Q: The target is an ESX-1 secretion-associated protein from Actinophytocola sp., or possibly one domain of it: MSPNLGVEIQSLREDAKVWDQAASDIAEPKRAVSGLTVNGGQDVTGMGERMGVDQTYERARRKVEELLGQGQEYLGVLADTLIAVANDYQAREQGSERGFRALDGELEGN

The starting design is a 66-residue minibinder: MNLLEKILLMMIQAEVHLAKAAKKFGLPKEEELAKERKEQVKSWAKGIGVSEEEFERILKEIEAQH

The two are predicted to dock like this:
């Protein structure tokens, strides 16, 4: 009936792998940003700064880390959603073989 | 080029693909969610310094690639 259906569903699953891989790839740069905390707590103990530059740097670092984590989570959720859509589509096709006939008798209004 | 911008491009690509899939096999609830997710990505893009005008331009460019 739909020989291309399996190809379409597999295409959805393959693309979900792409998004999931992208989410996984964010882990290394996110970890790198997390590790950029300045061990210079000693370097800033009264030597040059009242901590204003360190606070600004730390705030920026945390913001980047946060944005990376949000992007990572978004892509992972989207990949999972695409898999769920593919599964739902496959389940509908299996039920549609029988439901098309039944729908004729039960779809009475409208 | 920068990492955050690459992530934005991937988020938009994934959103465009998911929206097309939802439309293709008649999942209107997923189509509505796609509209909502588009707004969330736009807000995220603003957080990384991409204006709404730039976001719409990128979105149209990606939609044209498919």
């Amino acid at each position: 009936m739909s020989p291309n259906l399996g190809v379409e569903i597999q295409s959805l699953r393959e693309d979900a792998k792409v998004w999931d891989q992208a989410a996984s790839d964010i882990a290394e740069p996110k970890r790198a940003v997390s590790g950029l905390t300045v061990n210079g707590g000693q370097d800033v103990t009264g030597m040059g700064e009242r901590m204003g530059v360190d606070q600004t740097y730390e705030r920026a670092r945390r913001k980047v880390e946060e944005l990376l984590g949000q992007g990572q989570e978004y892509l992972g959720v989207l990949a999972d959603t695409l898999i769920a859509v593919a599964n739902d589509y496959q389940a509908r096709e299996q039920g549609s073989e029988r439901g098309f006939r039944a729908l004729d008798g039960e779809l009475e209004g409208n | 080029m920068n990492l955050l911008e690459k992530i934005l491009l991937m988020m938009i690509q994934a959103e465009v693909h998911l929206a097309k899939a939802a439309k293709k096999f008649g999942l209107p609830k997923e189509e509505e969610l796609a509209k909502e997710r588009k707004e969330q990505v736009k807000s995220w893009a603003k957080g990384i310094g991409v204006s709404e005008e730039e976001f719409e331009r990128i979105l149209k460019e990606i939609e044209a690639q498919h």

What does the site look like?

A: It is helical. The target's Trp19, Leu67, Tyr74, Leu78, Leu82 and Tyr89 form part of a largely hydrophobic surface, which also carries the charged Glu8, Asp15, Asp88 and Arg92. The binder lays its first two helices against it. Every structure and outcome here is a computed prediction, with no binding measurements behind it. Each trial is compared with the baseline, the best design up to that point.

Q: In binder helix 1, Phe25 rests against the target's Tyr89. Rate F25L: helps, hurts, or neutral?

A: Neutral, as predicted, so the baseline stands. Leucine keeps the Tyr89 contact, though the binder's His17 loses the target's Leu12. An aromatic ring seems dispensable in this design.

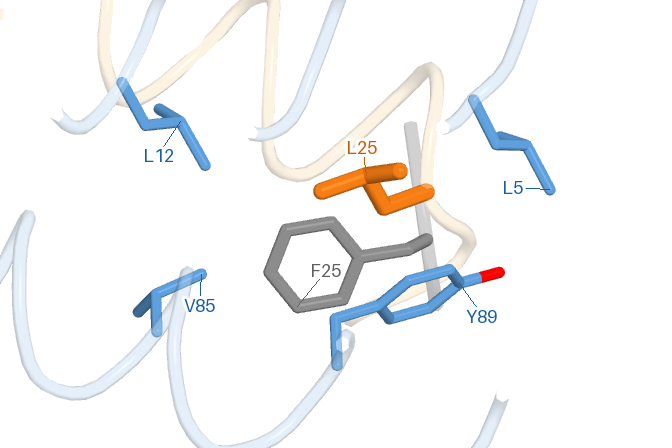
F25L, with the old side chain gray, the new one orange, and the target's Leu5, Leu12, Val85 and Tyr89 blue. The close-ups each come from a single predicted structure, whose polar contacts are dashed; only those that persist from model to model count as bonds in the text.

Q: Ala14, midway along helix 1, sits against the target's Trp19 and Leu78. What's the binding verdict on A14N?

A: Unfavorable: much weaker predicted binding, and Ala14 stays. The complex cannot be modelled reliably. Asparagine is larger and polar, probably a poor match for a tight hydrophobic spot.

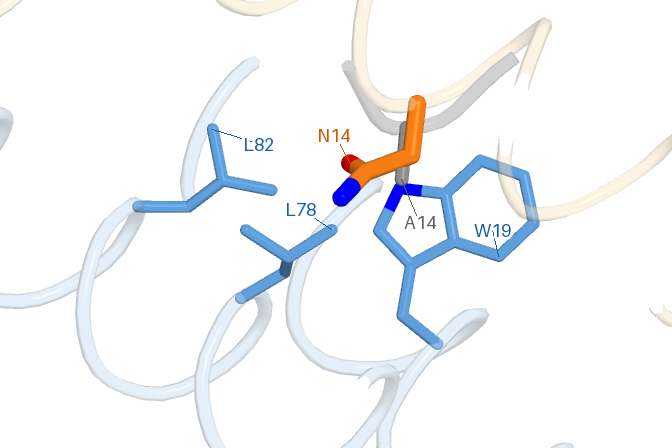
A14N with the target's Trp19, Leu78 and Leu82.

Q: Back to Phe25, on the target's Tyr89. Does the binder attach better after F25M?

A: No, it is predicted to attach about as before, and the baseline is unchanged. Flexible methionine reaches the target's Glu8, Ile9 and Leu12 as well as Tyr89. The binder's Leu27 also meets Tyr89, and its Trp44 hydrogen-bonds to the target's Gln70, yet these additions bring no clear gain.

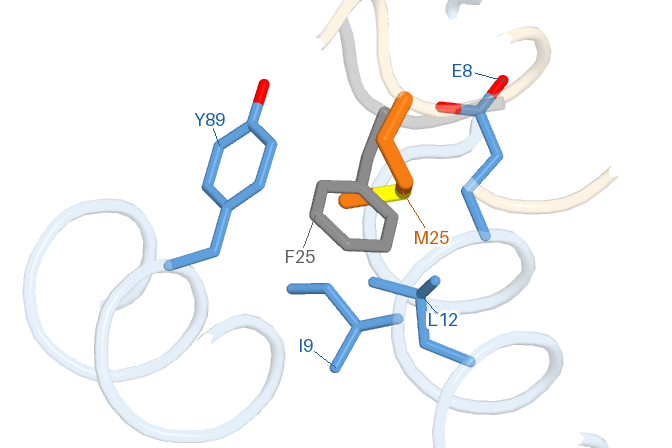
F25M with the target's Glu8, Ile9, Leu12 and Tyr89, the old binder overlaid on the new pose.

Q: Trp44, in helix 2, covers the target's Leu67 and Gln70. W44N: good idea or bad idea for binding?

A: Bad idea; predicted binding drops, and Trp44 stays. The binder's placement becomes uncertain. A short amide likely cannot cover Leu67 as a broad ring does.

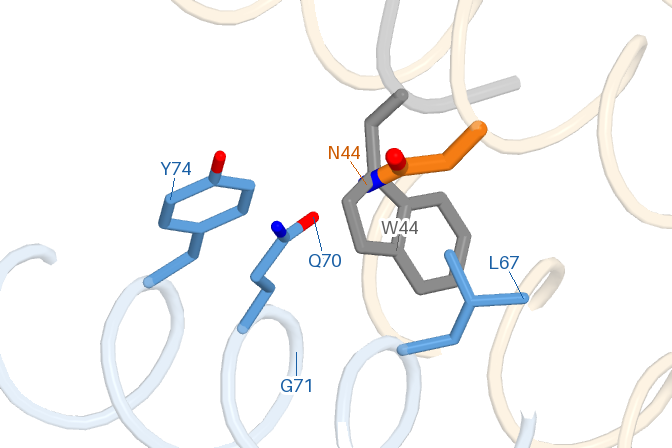
W44N with the target's Leu67, Gln70, Gly71 and Tyr74.

Q: Rate F25R, which puts a positive charge where Phe25 meets the target's Tyr89.

A: Neutral in the prediction, so it is not adopted. Arginine keeps Tyr89 and forms a salt bridge with the target's Asp88, but also lies against the target's positive Arg92. Attraction and repulsion may cancel. The binder's Leu18 also loses the target's Leu78.

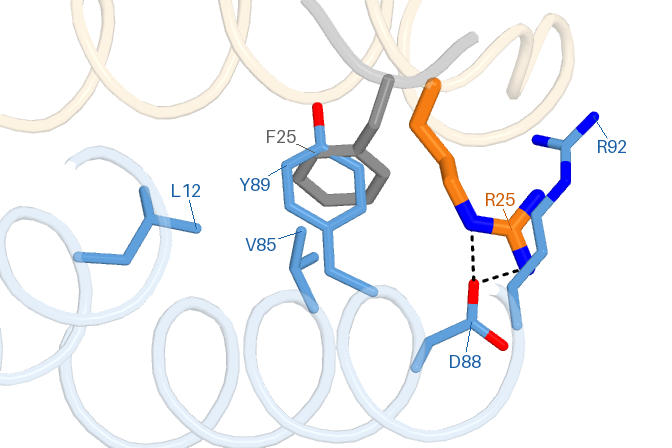
F25R with the target's Leu12, Val85, Asp88, Tyr89 and Arg92.

Q: Leu18, in helix 1, nestles against the target's Leu78, Thr81 and Leu82. What's the verdict on L18I?

A: Indifferent: no real change is predicted, and Leu18 stays. Isoleucine touches the same residues, and its similar size and hydrophobicity probably make it an even swap. The binder's Glu15 gains contact with the target's Leu78, and its Arg37 a hydrogen bond with the backbone of the target's Tyr74 or through its own.

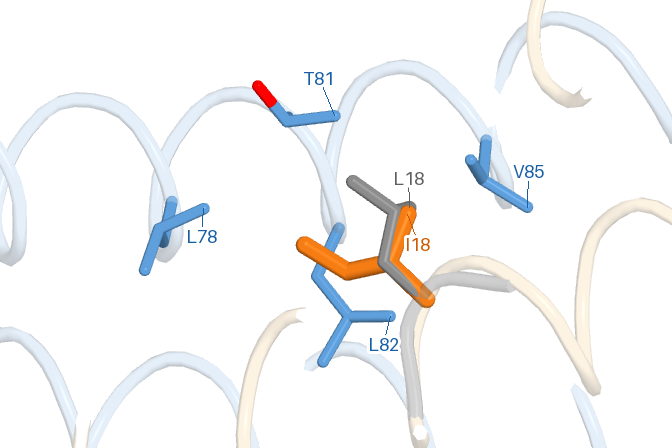
L18I with the target's Leu78, Thr81, Leu82 and Val85.

Q: A14Y puts a ring where Ala14 meets the target's Trp19 and Leu78. Does the binder attach better?

A: No, it is predicted to attach far less well, so alanine remains. No dependable pose emerges. There is probably no room for tyrosine where the helices approach so closely.

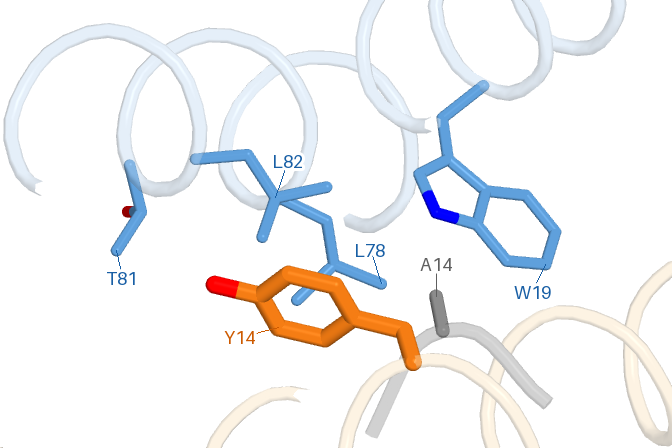
A14Y with the target's Trp19, Leu78, Thr81 and Leu82.

Q: Ile48, in helix 2, leans on the target's Leu67. Is I48L a good idea or a bad one?

A: Neither, really. Predicted binding holds steady, and the baseline keeps Ile48. Leucine only grazes Leu67, suggesting that this contact contributes little.

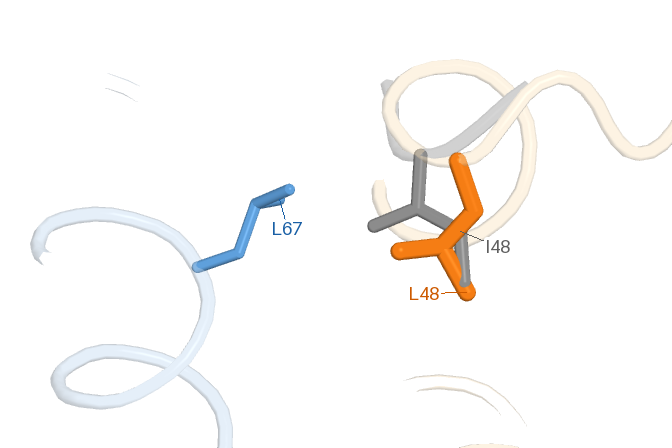
I48L with the target's Leu67.

Q: Met11, in helix 1, lies against the target's Tyr74 and Leu75. Does M11F help, hurt, or do neither?

A: It hurts predicted binding and is dropped. The modelled arrangement is doubtful. Methionine may bend into a space that a rigid ring cannot fit.

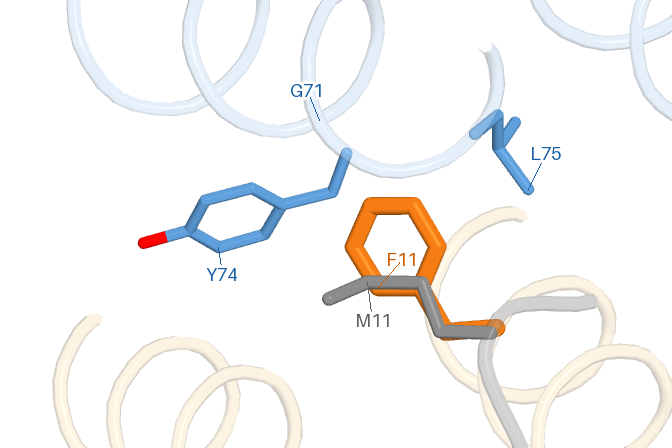
M11F with the target's Gly71, Tyr74 and Leu75.

Q: What's the verdict on W44F, where Trp44 covers the target's Leu67 and Gln70?

A: Favorable: stronger predicted binding, and this becomes the baseline. Phenylalanine keeps both contacts, and the binder's Gln40 now touches the target's Tyr74. Given the asparagine result, the position seems to want a hydrophobic ring, and the smaller one may let helix 2 settle more snugly.

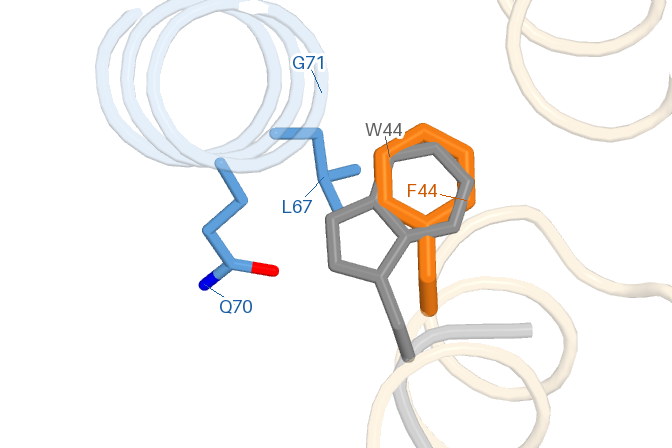
W44F with the target's Leu67, Gln70 and Gly71.

Q: In this baseline, Glu30, early in helix 2, only brushes the target's Thr81 and Val85. Does the binder attach better after E30Y?

A: Yes, far better in the prediction, so E30Y joins W44F in the baseline. Tyrosine lies across the target's Thr81, Ala84, Val85 and Asp88, and hydrogen-bonds to Asp88. It likely covers an underused surface while replacing a negative charge near that aspartate with a hydrogen-bond donor.

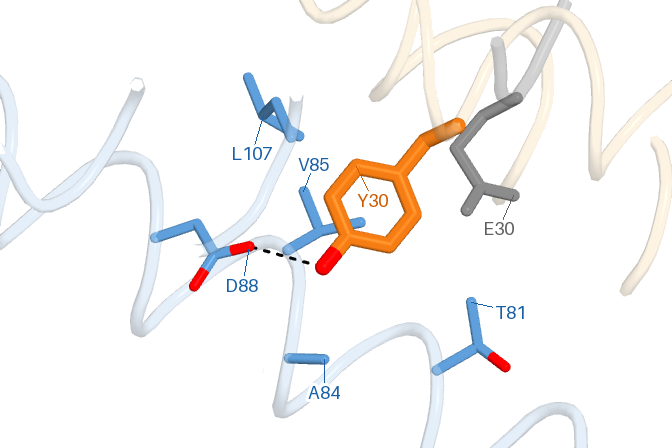
E30Y with the target's Thr81, Ala84, Val85, Asp88 and Leu107.

Q: Phe25 now touches the target's Leu12 and Tyr89, with a backbone hydrogen bond to Arg92. F25N: good idea or bad?

A: Bad idea; predicted affinity falls, and Phe25 stays. Asparagine retains the Tyr89 and Arg92 contacts and adds hydrogen bonds to the target's Glu8 and Tyr89, but loses Leu12. These bonds probably do not repay the lost nonpolar surface.

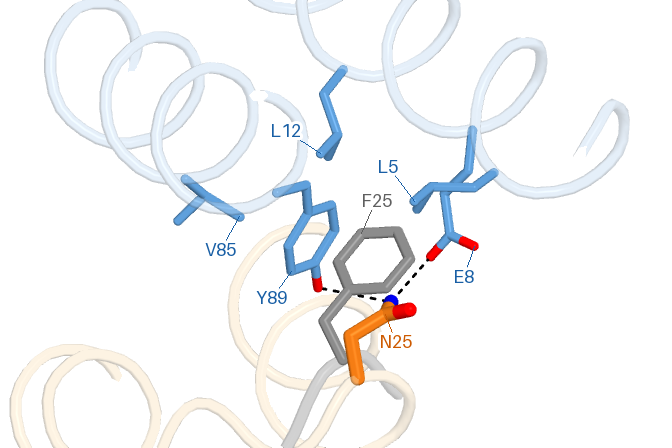
F25N with the target's Leu5, Glu8, Leu12, Val85 and Tyr89.

Q: Tyr30 spans the target's Thr81, Ala84 and Val85 and hydrogen-bonds to Asp88. How does Y30I rate?

A: It hurts predicted binding badly, so tyrosine stays. Isoleucine makes only a glancing contact with Thr81. It seems too short to span the patch, and it has no hydroxyl for Asp88.

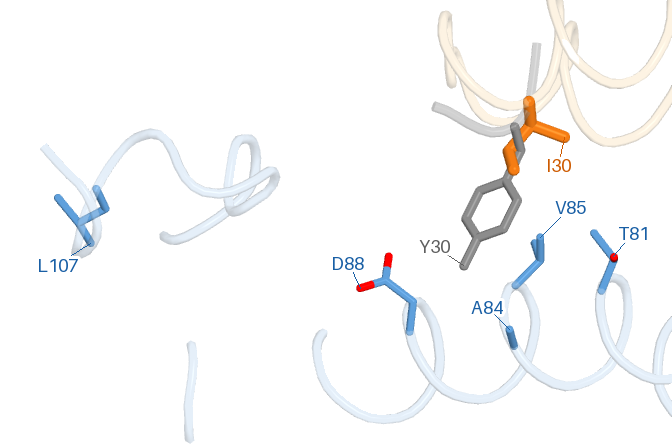
Y30I with the target's Thr81, Ala84, Val85, Asp88 and Leu107.

Q: What's the verdict on A14L, a hydrophobic replacement for Ala14 against the target's Trp19 and Leu78?

A: Unfavorable: predicted binding is far weaker, and alanine is kept. Again the pose is unresolved. Since polar, aromatic and aliphatic replacements all fare badly, size is the likeliest problem.

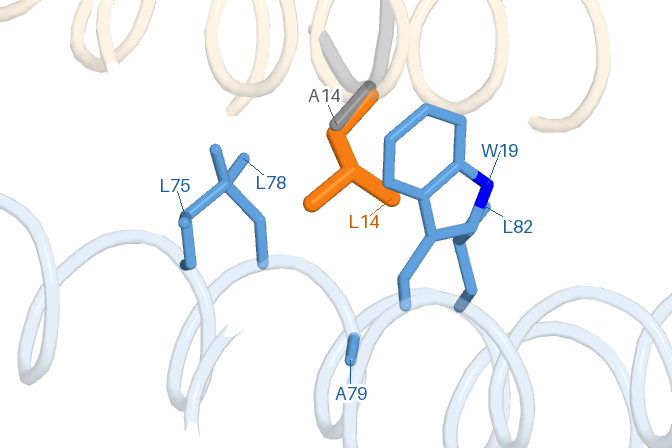
A14L with the target's Trp19, Leu75, Leu78, Ala79 and Leu82.

Q: Leu18 still sits on the target's Leu78, Thr81 and Leu82. Does L18H make the binder attach better?

A: No, predicted attachment is much poorer, and leucine stays. Histidine touches the same residues, so the contacts alone do not explain the drop. Burying a polar ring among leucines may carry a cost that isoleucine avoids.

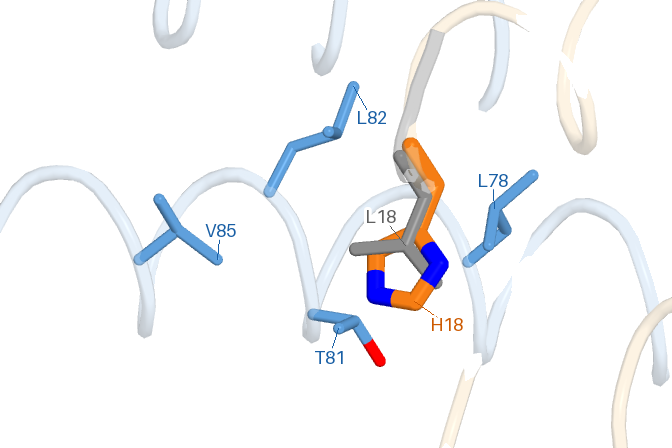
L18H with the target's Leu78, Thr81, Leu82 and Val85.

Q: Is F25K a good idea or a bad one, with Phe25 on the target's Leu12 and Tyr89 and backbone-bonded to Arg92?

A: A bad one; predicted binding drops steeply, and the baseline stands. Lysine forms a salt bridge with the target's Glu8 and meets Tyr89 through packing and a backbone hydrogen bond, but loses Leu12 and Arg92. Lost packing may matter, although charge alone is no explanation: arginine is tolerated, albeit on the earlier baseline.

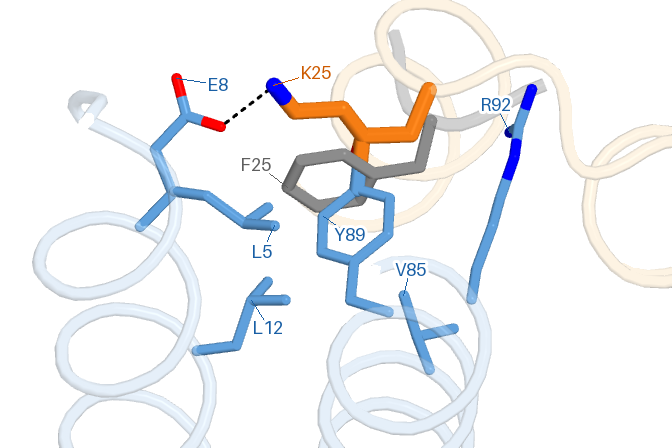
F25K with the target's Leu5, Glu8, Leu12, Val85, Tyr89 and Arg92.

Q: Rate Y30M, a flexible chain in place of the ring that covers the target's Thr81, Ala84 and Val85 and bonds to Asp88.

A: It hurts greatly in the prediction, and Tyr30 remains. The pose is too uncertain to read contacts from. As with isoleucine, hydrophobicity alone seems insufficient, though these trials do not separate the ring's contribution from the hydroxyl's.

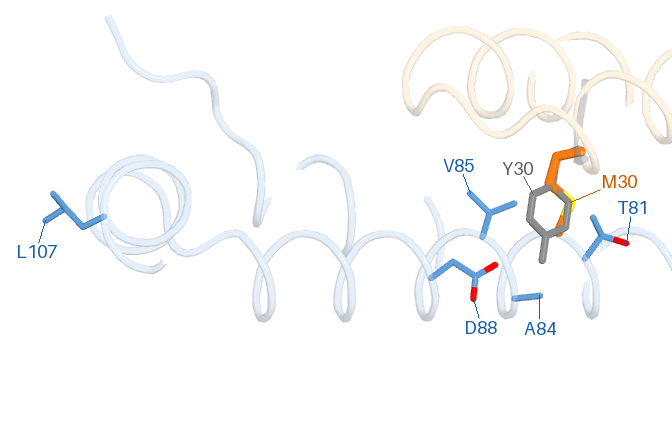
Y30M with the target's Thr81, Ala84, Val85, Asp88 and Leu107.

Q: His17, in helix 1, touches the target's Leu12 and Asp15 and hydrogen-bonds to Asp15. What's the verdict on H17Q?

A: Favorable: predicted binding strengthens, and the substitution enters the baseline. Glutamine keeps Asp15, adds a hydrogen bond to the target's Trp19 and touches its Leu82, while the binder's Ala21 takes over contact with Leu12. The flexible amide can both donate and accept hydrogen bonds, which probably suits this pair of partners.

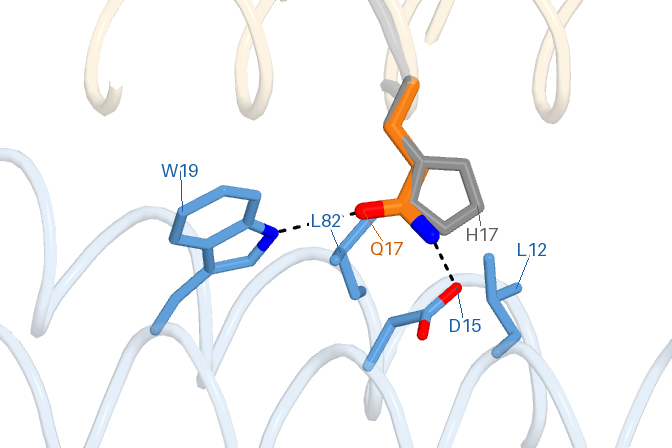
H17Q with the target's Leu12, Asp15, Trp19 and Leu82.

Q: Which design is best overall?

A: The one carrying H17Q/E30Y/W44F. It is predicted to bind far better than the start, with a confidently modelled interface: MNLLEKILLMMIQAEVQLAKAAKKFGLPKYEELAKERKEQVKSFAKGIGVSEEEFERILKEIEAQH

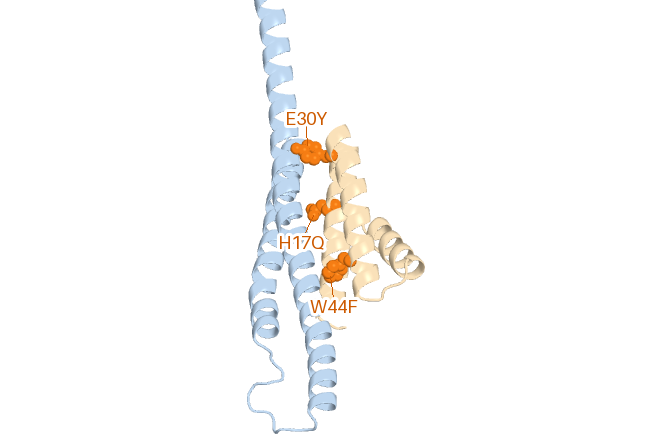
The final complex, with the target pale blue, the binder pale orange, and side chains that differ from the start as orange spheres.

Q: What does this target want from a binder?

A: In binder helix 1, the predictions favor a closely fitted hydrophobic face: flexible Met11 against the target's Tyr74 and Leu75, small Ala14 against Trp19 and Leu78, and leucine or isoleucine at 18 against Leu78, Thr81 and Leu82. Beside these, they favor glutamine at 17, bonding to the target's Asp15 and Trp19.

In helix 2, they favor tyrosine at 30, the largest single gain, reaching across to the target's Asp88, and phenylalanine at 44 over the target's Leu67 and Gln70. Position 48 accepts isoleucine or leucine. Phenylalanine remains a sound choice at 25, against the target's Tyr89; leucine, methionine and arginine match it in the starting design.

The predictions disfavor enlarging Ala14, phenylalanine at 11, histidine at 18, asparagine or lysine at 25, aliphatic replacements for Tyr30, and a short polar side chain at 44. Added hydrogen bonds appear to pay when they come with good packing, and not when they replace it.